A lysine on a helical stretch of the target, a bacterial PRC-barrel domain-containing protein, sat where the heavy-chain and light-chain loops of an antibody Fv converged. All structures and binding effects described here were computed, and none was measured at the bench.

Target: MRISDLREKEVINCRDCKRLGYVCDIEFDICTGCITHIIVPGPCKIFGILGRDQEYVISCCHIKQIGPDIILVDVDAEKCLVKCE

Starting Fv: VH: EVHLVESGGGLVQPGRSLRLSCAASGFTLDDLRYHWVRQAPGKGLEWVSDIRGDGGSTGYADSVKGRFTVSRDNAKNSLYLQMNSLRGEDTAIYYCAKREQIPGRPGIQVIAVWGQGTTVTVSS VL: DIQMTQSPILLSASVGDRVTITCRASQSINDELNWYQQRTNGSPRLLIYAASNLQSGVPSRFSGSGSGTDFTLTINSLQPDDEADYYCQQDLTSTGVTFGAGTRLEIK

Here is the predicted structure of the unmutated complex.
């Protein structure tokens, strides 16, 4: 599996049955080469307004299944929201 | 210094109302979730209510649903718990607490900052 | 509703002892369990988050372990300042959290 394949997968939270969106990035540990988190764009992106975009940062420990078209996660989505730097 | 300061506690008769305040000091109320947690005399901690920092979502324990209302006022940098139809079992110390993002651990939020509490006594 | 069963209710130990407090969830909560300390007349203080992570400023004699339904708080080399009530708290969702009934730790 290539990293670009992840961007074609929709993240679905099985805890509340909601679509979080598509993977846009990953976090990984360069020393081990292990992916540690998947990143999904947050619900609000405001251009031209003072403020910061948010993103869902989801630990790979909370991924339940990776399928051909979807990634199932088990999270509280609110706790995964982080302001972008 | 980040502090939460509760106030508004007191002695009140059953069936009456009381409003608790939680003032944020050393920071501006953020979008993370704020909680009210109470502790009856000699008892453990009991979650009561919470509110998302943007005001868009609230939660209530079954024991207080329909009687308590949580709110926030950004101009006063404060949260409120309106307690109506008070009962003896509502007698407790009421704490205000907030979630924080753990530094260096993105995507982890925990209830980490607690106030000193304000005491509510419901008695005839 | 997720119920948290905490034991023992009362624990009596001496300075230098190793003590263990347990917490059981009525359903799996993954690693989303926190431990709090509350000294007499004090507010709760976060000790351990996400089952096993030590909060900044907490002495390393505190540790946590477990996942799923069974969790443990351990205090190595008990100190006089550790006399307190201890609570576990499930944190599976950002709202509707639940605390255990508490463990009172007394120092002989």
């Amino acid at each position: 599996m290539r990293i670009s394949d992840l961007r074609e997968k929709e993240v679905i939270n099985c805890r509340d049955c909601k679509r979080l969106g598509y993977v846009c990035d990953i976090e990984f540990d360069i020393c081990t080469g292990c992916i540690t988190h998947i990143i999904v764009p947050g619900p609000c992106k405001i251009f031209g307004i003072l403020g910061r975009d948010q993103e869902y940062v989801i630990s790979c420990c909370h991924i339940k299944q990776i399928g051909p078209d979807i990634i199932l996660v088990d999270v509280d989505a609110e706790k995964c929201l982080v302001k972008c730097e | 210094e980040v502090h939460l300061v509760e106030s508004g506690g007191g002695l009140v008769q059953p069936g009456r109302s009381l409003r608790l305040s939680c003032a944020a000091s050393g920071f501006t109320l953020d979008d993370l979730r704020y909680h009210w947690v109470r502790q009856a005399p000699g008892k453990g901690l009991e979650w009561v209510s919470d509110i998302r920092g943007d005001g868009g979502s609230t939660g209530y324990a079954d024991s207080v649903k329909g009687r308590f209302t949580v709110s926030r006022d950004n101009a006063k940098n404060s949260l409120y718990l309106q307690m109506n139809s008070l009962r003896g079992e509502d007698t407790a110390i009421y704490y205000c607490a907030k979630r924080e993002q753990i530094p260096g651990r993105p995507g982890i939020q925990v209830i980490a900052v607690w106030g000193q509490g304000t005491t509510v006594t419901v008695s005839s | 509703d997720i119920q948290m069963t905490q034991s023992p209710i009362l624990l009596s130990a001496s300075v230098g002892d190793r003590v263990t407090i347990t917490c059981r969830a009525s359903q799996s909560i993954n690693d989303e369990l926190n431990w709090y300390q509350q000294r007499t007349n004090g507010s709760p203080r976060l000790l351990i988050y996400a089952a096993s992570n030590l909060q900044s400023g907490v002495p390393s004699r505190f540790s946590g372990s477990g996942s799923g339904t069974d969790f443990t708080l351990t205090i190595n080399s008990l100190q006089p300042d550790d006399e307190a009530d201890y609570y576990c708290q499930q944190d599976l969702t950002s709202t509707g959290v639940t605390f255990g009934a508490g463990t009172r730790l007394e120092i002989k």

That lysine was Lys79, with residues numbered sequentially along each chain rather than by an antibody scheme. The starting Fv, which served as the first reference, also touched target Arg15, Val57, Asp76 and Glu78.

## Round 1: light-chain L92P

Light-chain Leu92, in CDR-L3, rested against target Arg15 and hydrogen-bonded to it through the backbone. L92P appeared to leave predicted affinity far lower. No reliable pose emerged, perhaps because proline distorted the backbone that made this bond.

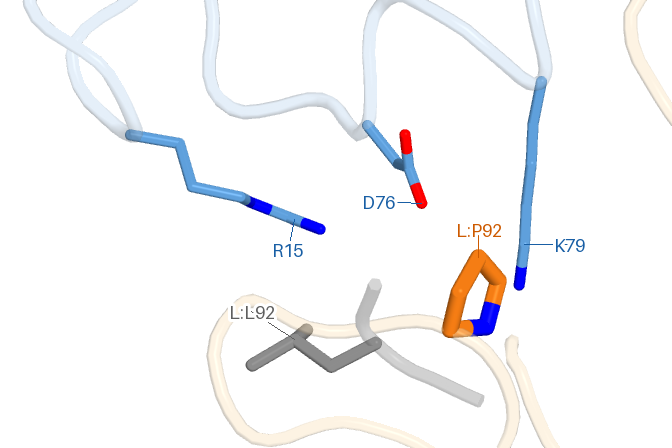
Light-chain L92P, with the old side chain gray, the new one orange, and target Arg15, Asp76 and Lys79 blue. Throughout, dashed lines are the polar contacts of just the one model drawn; the text counts only contacts that most of the models share.

## Round 2: light-chain L92A

L92A trimmed the same leucine beside target Arg15 to a methyl group. Its predicted standing against the reference was about level, and leucine stayed. Alanine kept the backbone bond but lost the packing, while light-chain Asn30 and Glu32 gained contacts with target Lys64 and His62, respectively. Leucine's bulk seemed dispensable.

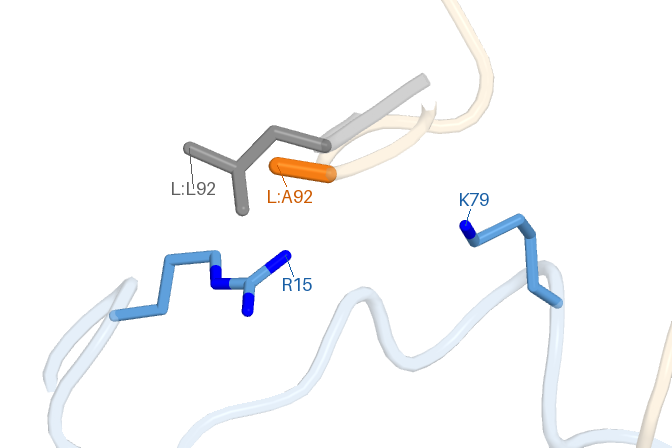
Light-chain L92A with target Arg15 and Lys79.

## Round 3: light-chain N30I

Light-chain Asn30, in CDR-L1, only grazed target Arg15, Lys64 and Asp74. With the reference as the baseline, N30I raised predicted affinity and was carried forward. Isoleucine settled against target His62 and Asp74, suggesting that a branched nonpolar group fitted this surface better than a loosely engaged amide.

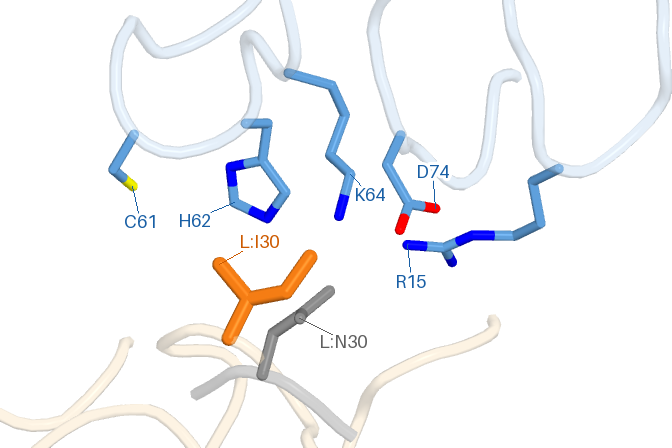
Light-chain N30I with target His62, Lys64 and Asp74.

## Round 4: heavy-chain R33Y

Heavy-chain Arg33, in CDR-H1, formed a salt bridge with target Glu78. The Fv carrying R33Y fell far short of the reference in modelled binding. Its placement was uncertain, but neutral tyrosine could not have supplied the lost charge pair, a likely cause.

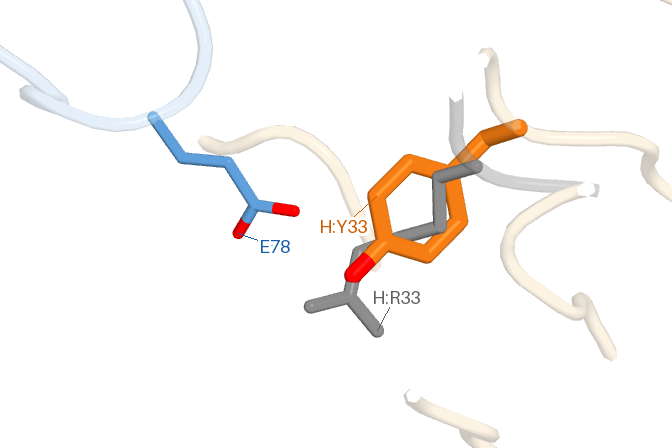
Heavy-chain R33Y with target Glu78.

## Round 5: heavy-chain Q109D

Heavy-chain Gln109, in CDR-H3, hydrogen-bonded to the backbone of target Glu78 and lay against target Lys79. Once Q109D was made, the predicted interaction was weakened. Aspartate scarcely reached either residue. It was probably too short, and it put a negative charge near Glu78 in place of a hydrogen-bond donor.

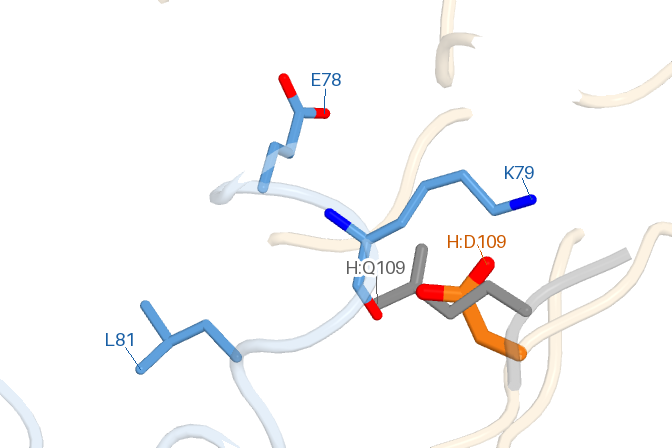
Heavy-chain Q109D with target Glu78, Lys79 and Leu81.

## Round 6: heavy-chain G107R

Heavy-chain Gly107, in CDR-H3, brushed target Val57, Lys79, Cys80 and Val82. G107R rendered the modelled Fv far less sticky toward the target. No dependable binding arrangement was found. The loop may have run too close to this largely nonpolar patch to admit arginine, or needed glycine's flexibility.

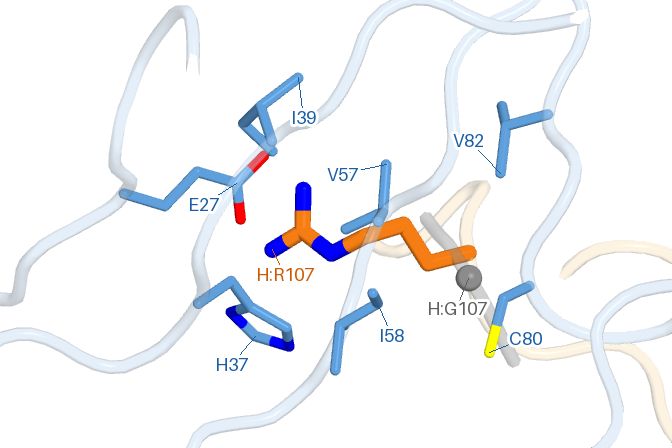
Heavy-chain G107R laid onto the reference pose, with target Val57, Cys80 and Val82.

## Round 7: light-chain S94F

Light-chain Ser94, in CDR-L3, hydrogen-bonded to target Asp76 and Glu78, added a backbone bond to Asp76, and nestled against target Glu78 and Lys79. S94F seemed to leave computed affinity much lower. The complex could not be modelled with confidence. Phenylalanine lacked the hydroxyl and probably crowded this acidic niche.

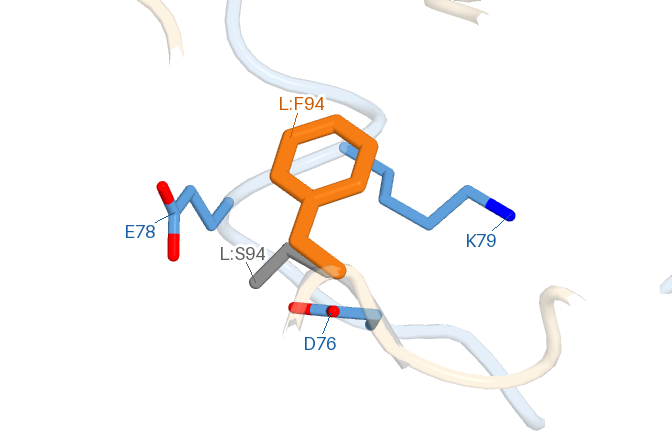
Light-chain S94F with target Asp76, Glu78 and Lys79.

## Round 8: light-chain D31A

Light-chain Asp31, in CDR-L1, hydrogen-bonded to target His62. The predicted standing of D31A was below the reference. Alanine made no lasting contact, and light-chain Ile30 lost its packing against target Asp74. The aspartate may therefore have helped to position its neighbour as well.

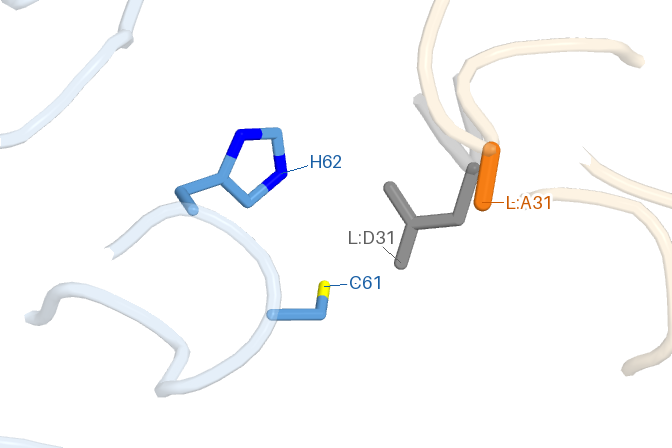
Light-chain D31A with target Cys61 and His62.

## Round 9: heavy-chain Q101M

Heavy-chain Gln101, in CDR-H3, leaned on target Val82. Relative to the reference, Q101M kept predicted affinity near baseline and was not adopted. Methionine touched the same valine, so greater hydrophobicity apparently added little.

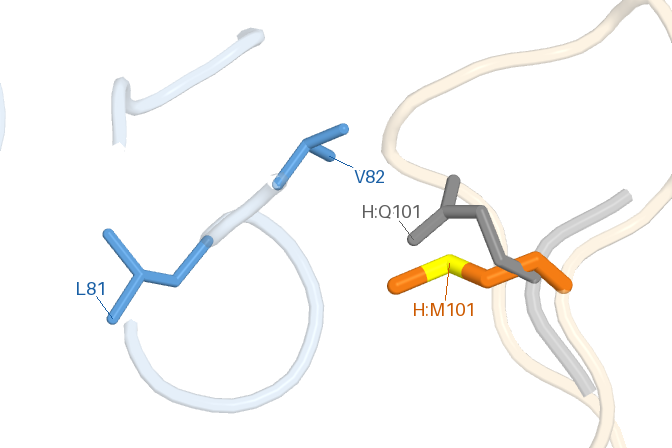
Heavy-chain Q101M with target Leu81 and Val82.

## Round 10: light-chain E32I

Light-chain Glu32, in CDR-L1, formed a salt bridge with target Lys79 and lay against target His62. The Fv carrying E32I greatly underperformed the reference in predicted binding. No trustworthy pose remained. Isoleucine presumably deprived the lysine of a countercharge and set a nonpolar group beside it.

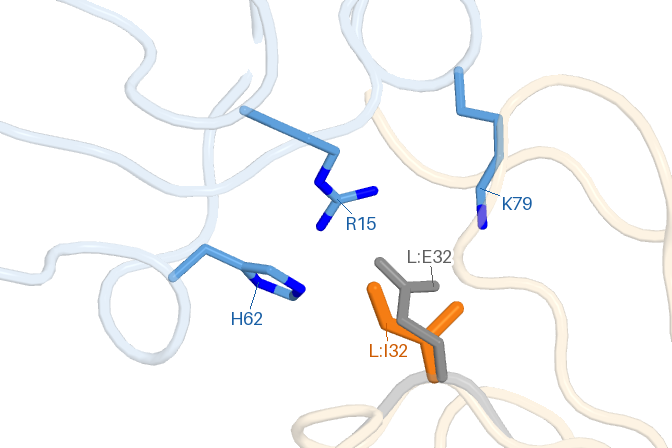
Light-chain E32I laid onto the reference pose, with target Arg15, His62 and Lys79.

## Round 11: heavy-chain R52N

Heavy-chain Arg52, in CDR-H2, met target Glu78 through packing and a salt bridge. Once R52N was made, the computed interaction was about as strong as before, and the reference stood. Asparagine hardly touched Glu78. This bridge seemed expendable, possibly because heavy-chain Arg33 already paired with that glutamate.

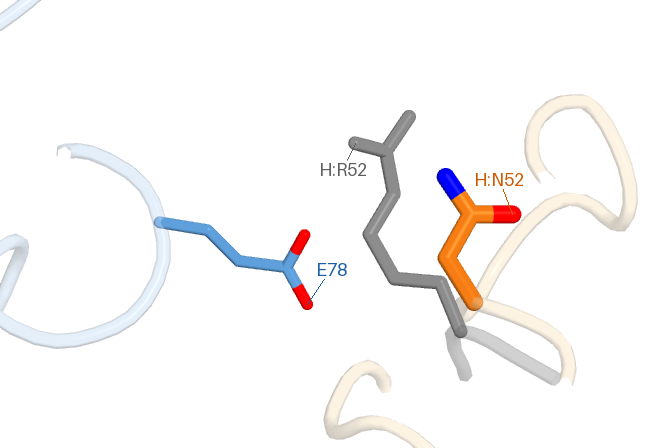
Heavy-chain R52N with target Glu78.

## Round 12: heavy-chain Q101F

Q101F placed an aromatic ring where heavy-chain Gln101 touched target Val82. It rendered the modelled Fv neither noticeably more nor less sticky, and glutamine stayed. Phenylalanine kept the valine contact, while heavy-chain Gln109 lost its bond to the backbone of target Glu78. As with methionine, extra nonpolar surface seemed to bring no net benefit.

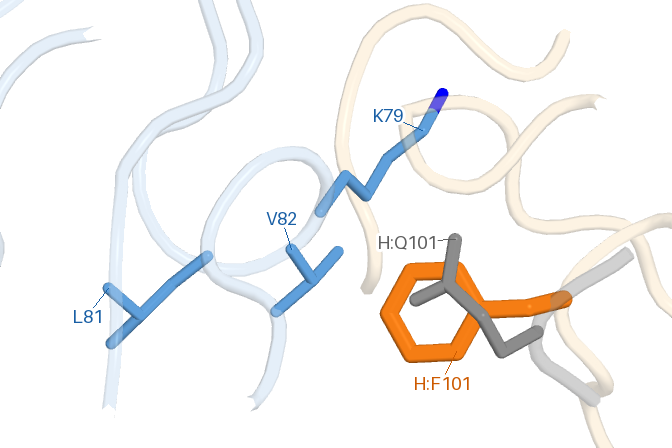
Heavy-chain Q101F with target Lys79, Leu81 and Val82.

## Round 13: light-chain L92K

Light-chain Leu92 still held target Arg15 by packing and a backbone hydrogen bond. L92K appeared to leave predicted affinity higher, and this variant became the reference. Lysine kept both contacts, so they did not explain the gain. Its charge may have suited the acidic light-chain residues nearby, despite the adjacent target arginine.

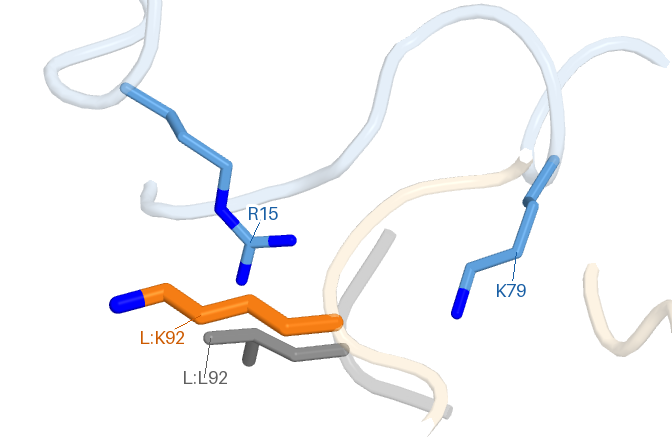
Light-chain L92K with target Arg15 and Lys79.

## Round 14: light-chain T93Y

Light-chain Thr93, in CDR-L3, made only glancing contact with target Arg15 and Asp76. In predicted binding, T93Y stood above the reference and was retained. Tyrosine lay against Arg15, plausibly because its broad ring offered arginine a surface that threonine could not.

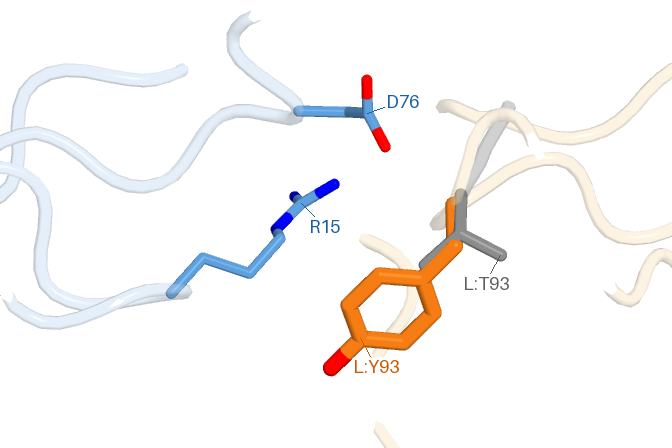
Light-chain T93Y with target Arg15 and Asp76.

## Round 15: heavy-chain P106L

Heavy-chain Pro106, in CDR-H3, sat against target Val57 and Val82. With the reference as the baseline, P106L raised computed affinity and was kept. Leucine itself only skimmed target His37 and Val57. However, heavy-chain Arg105 gained a salt bridge to target Glu55, packing against target Val82 and a hydrogen bond to the backbone of target Lys83. Removing proline probably let the loop bring this neighbour into play.

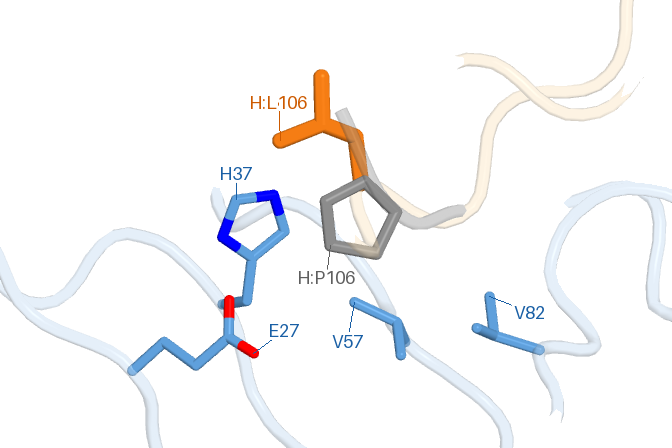
Heavy-chain P106L with target His37, Val57 and Val82.

## Round 16: light-chain D91V

Light-chain Asp91, in CDR-L3, engaged target Lys79 through a salt bridge and a backbone hydrogen bond. The Fv carrying D91V trailed far behind the reference in predicted binding. It could not be placed reliably, most likely because valine removed a carboxylate from around the lysine.

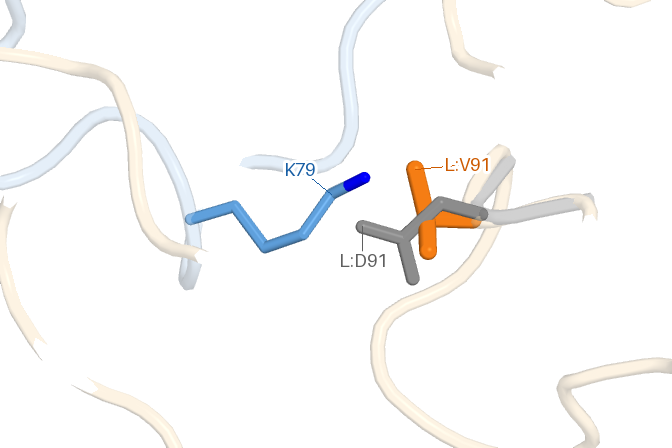
Light-chain D91V laid onto the reference pose, with target Lys79.

## The resulting design

The best design combined light-chain N30I+L92K+T93Y with heavy-chain P106L. Its predicted binding was far better than that of the starting Fv, and its interface was modelled with confidence.

Final Fv: VH: EVHLVESGGGLVQPGRSLRLSCAASGFTLDDLRYHWVRQAPGKGLEWVSDIRGDGGSTGYADSVKGRFTVSRDNAKNSLYLQMNSLRGEDTAIYYCAKREQIPGRLGIQVIAVWGQGTTVTVSS VL: DIQMTQSPILLSASVGDRVTITCRASQSIIDELNWYQQRTNGSPRLLIYAASNLQSGVPSRFSGSGSGTDFTLTINSLQPDDEADYYCQQDKYSTGVTFGAGTRLEIK

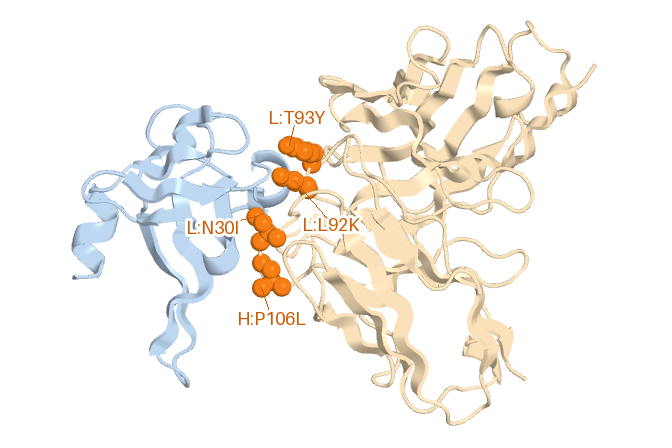
The whole final complex, with the target pale blue, the binder pale orange and the side chains that differ from the start as orange spheres.

The predictions favored a polar core: acidic light-chain Glu32 and Asp91 around target Lys79, basic heavy-chain Arg33 at target Glu78, and the small hydroxyl side chain of light-chain Ser94 beside target Asp76 and Glu78. Hydrogen bonds from light-chain Asp31 and the long, neutral heavy-chain Gln109 supported it.

Around that core, they favored nonpolar light-chain Ile30 against target His62 and Asp74, light-chain Lys92 and aromatic Tyr93 beside target Arg15, and leucine at heavy-chain 106, with neighbouring Arg105 reaching target Glu55. Heavy-chain positions 52 and 101 tolerated the substitutions tried, without gain. The predictions argued against removing the core charges, adding bulk at light-chain 94 or heavy-chain 107, placing aspartate at heavy-chain 109, and putting proline at light-chain 92.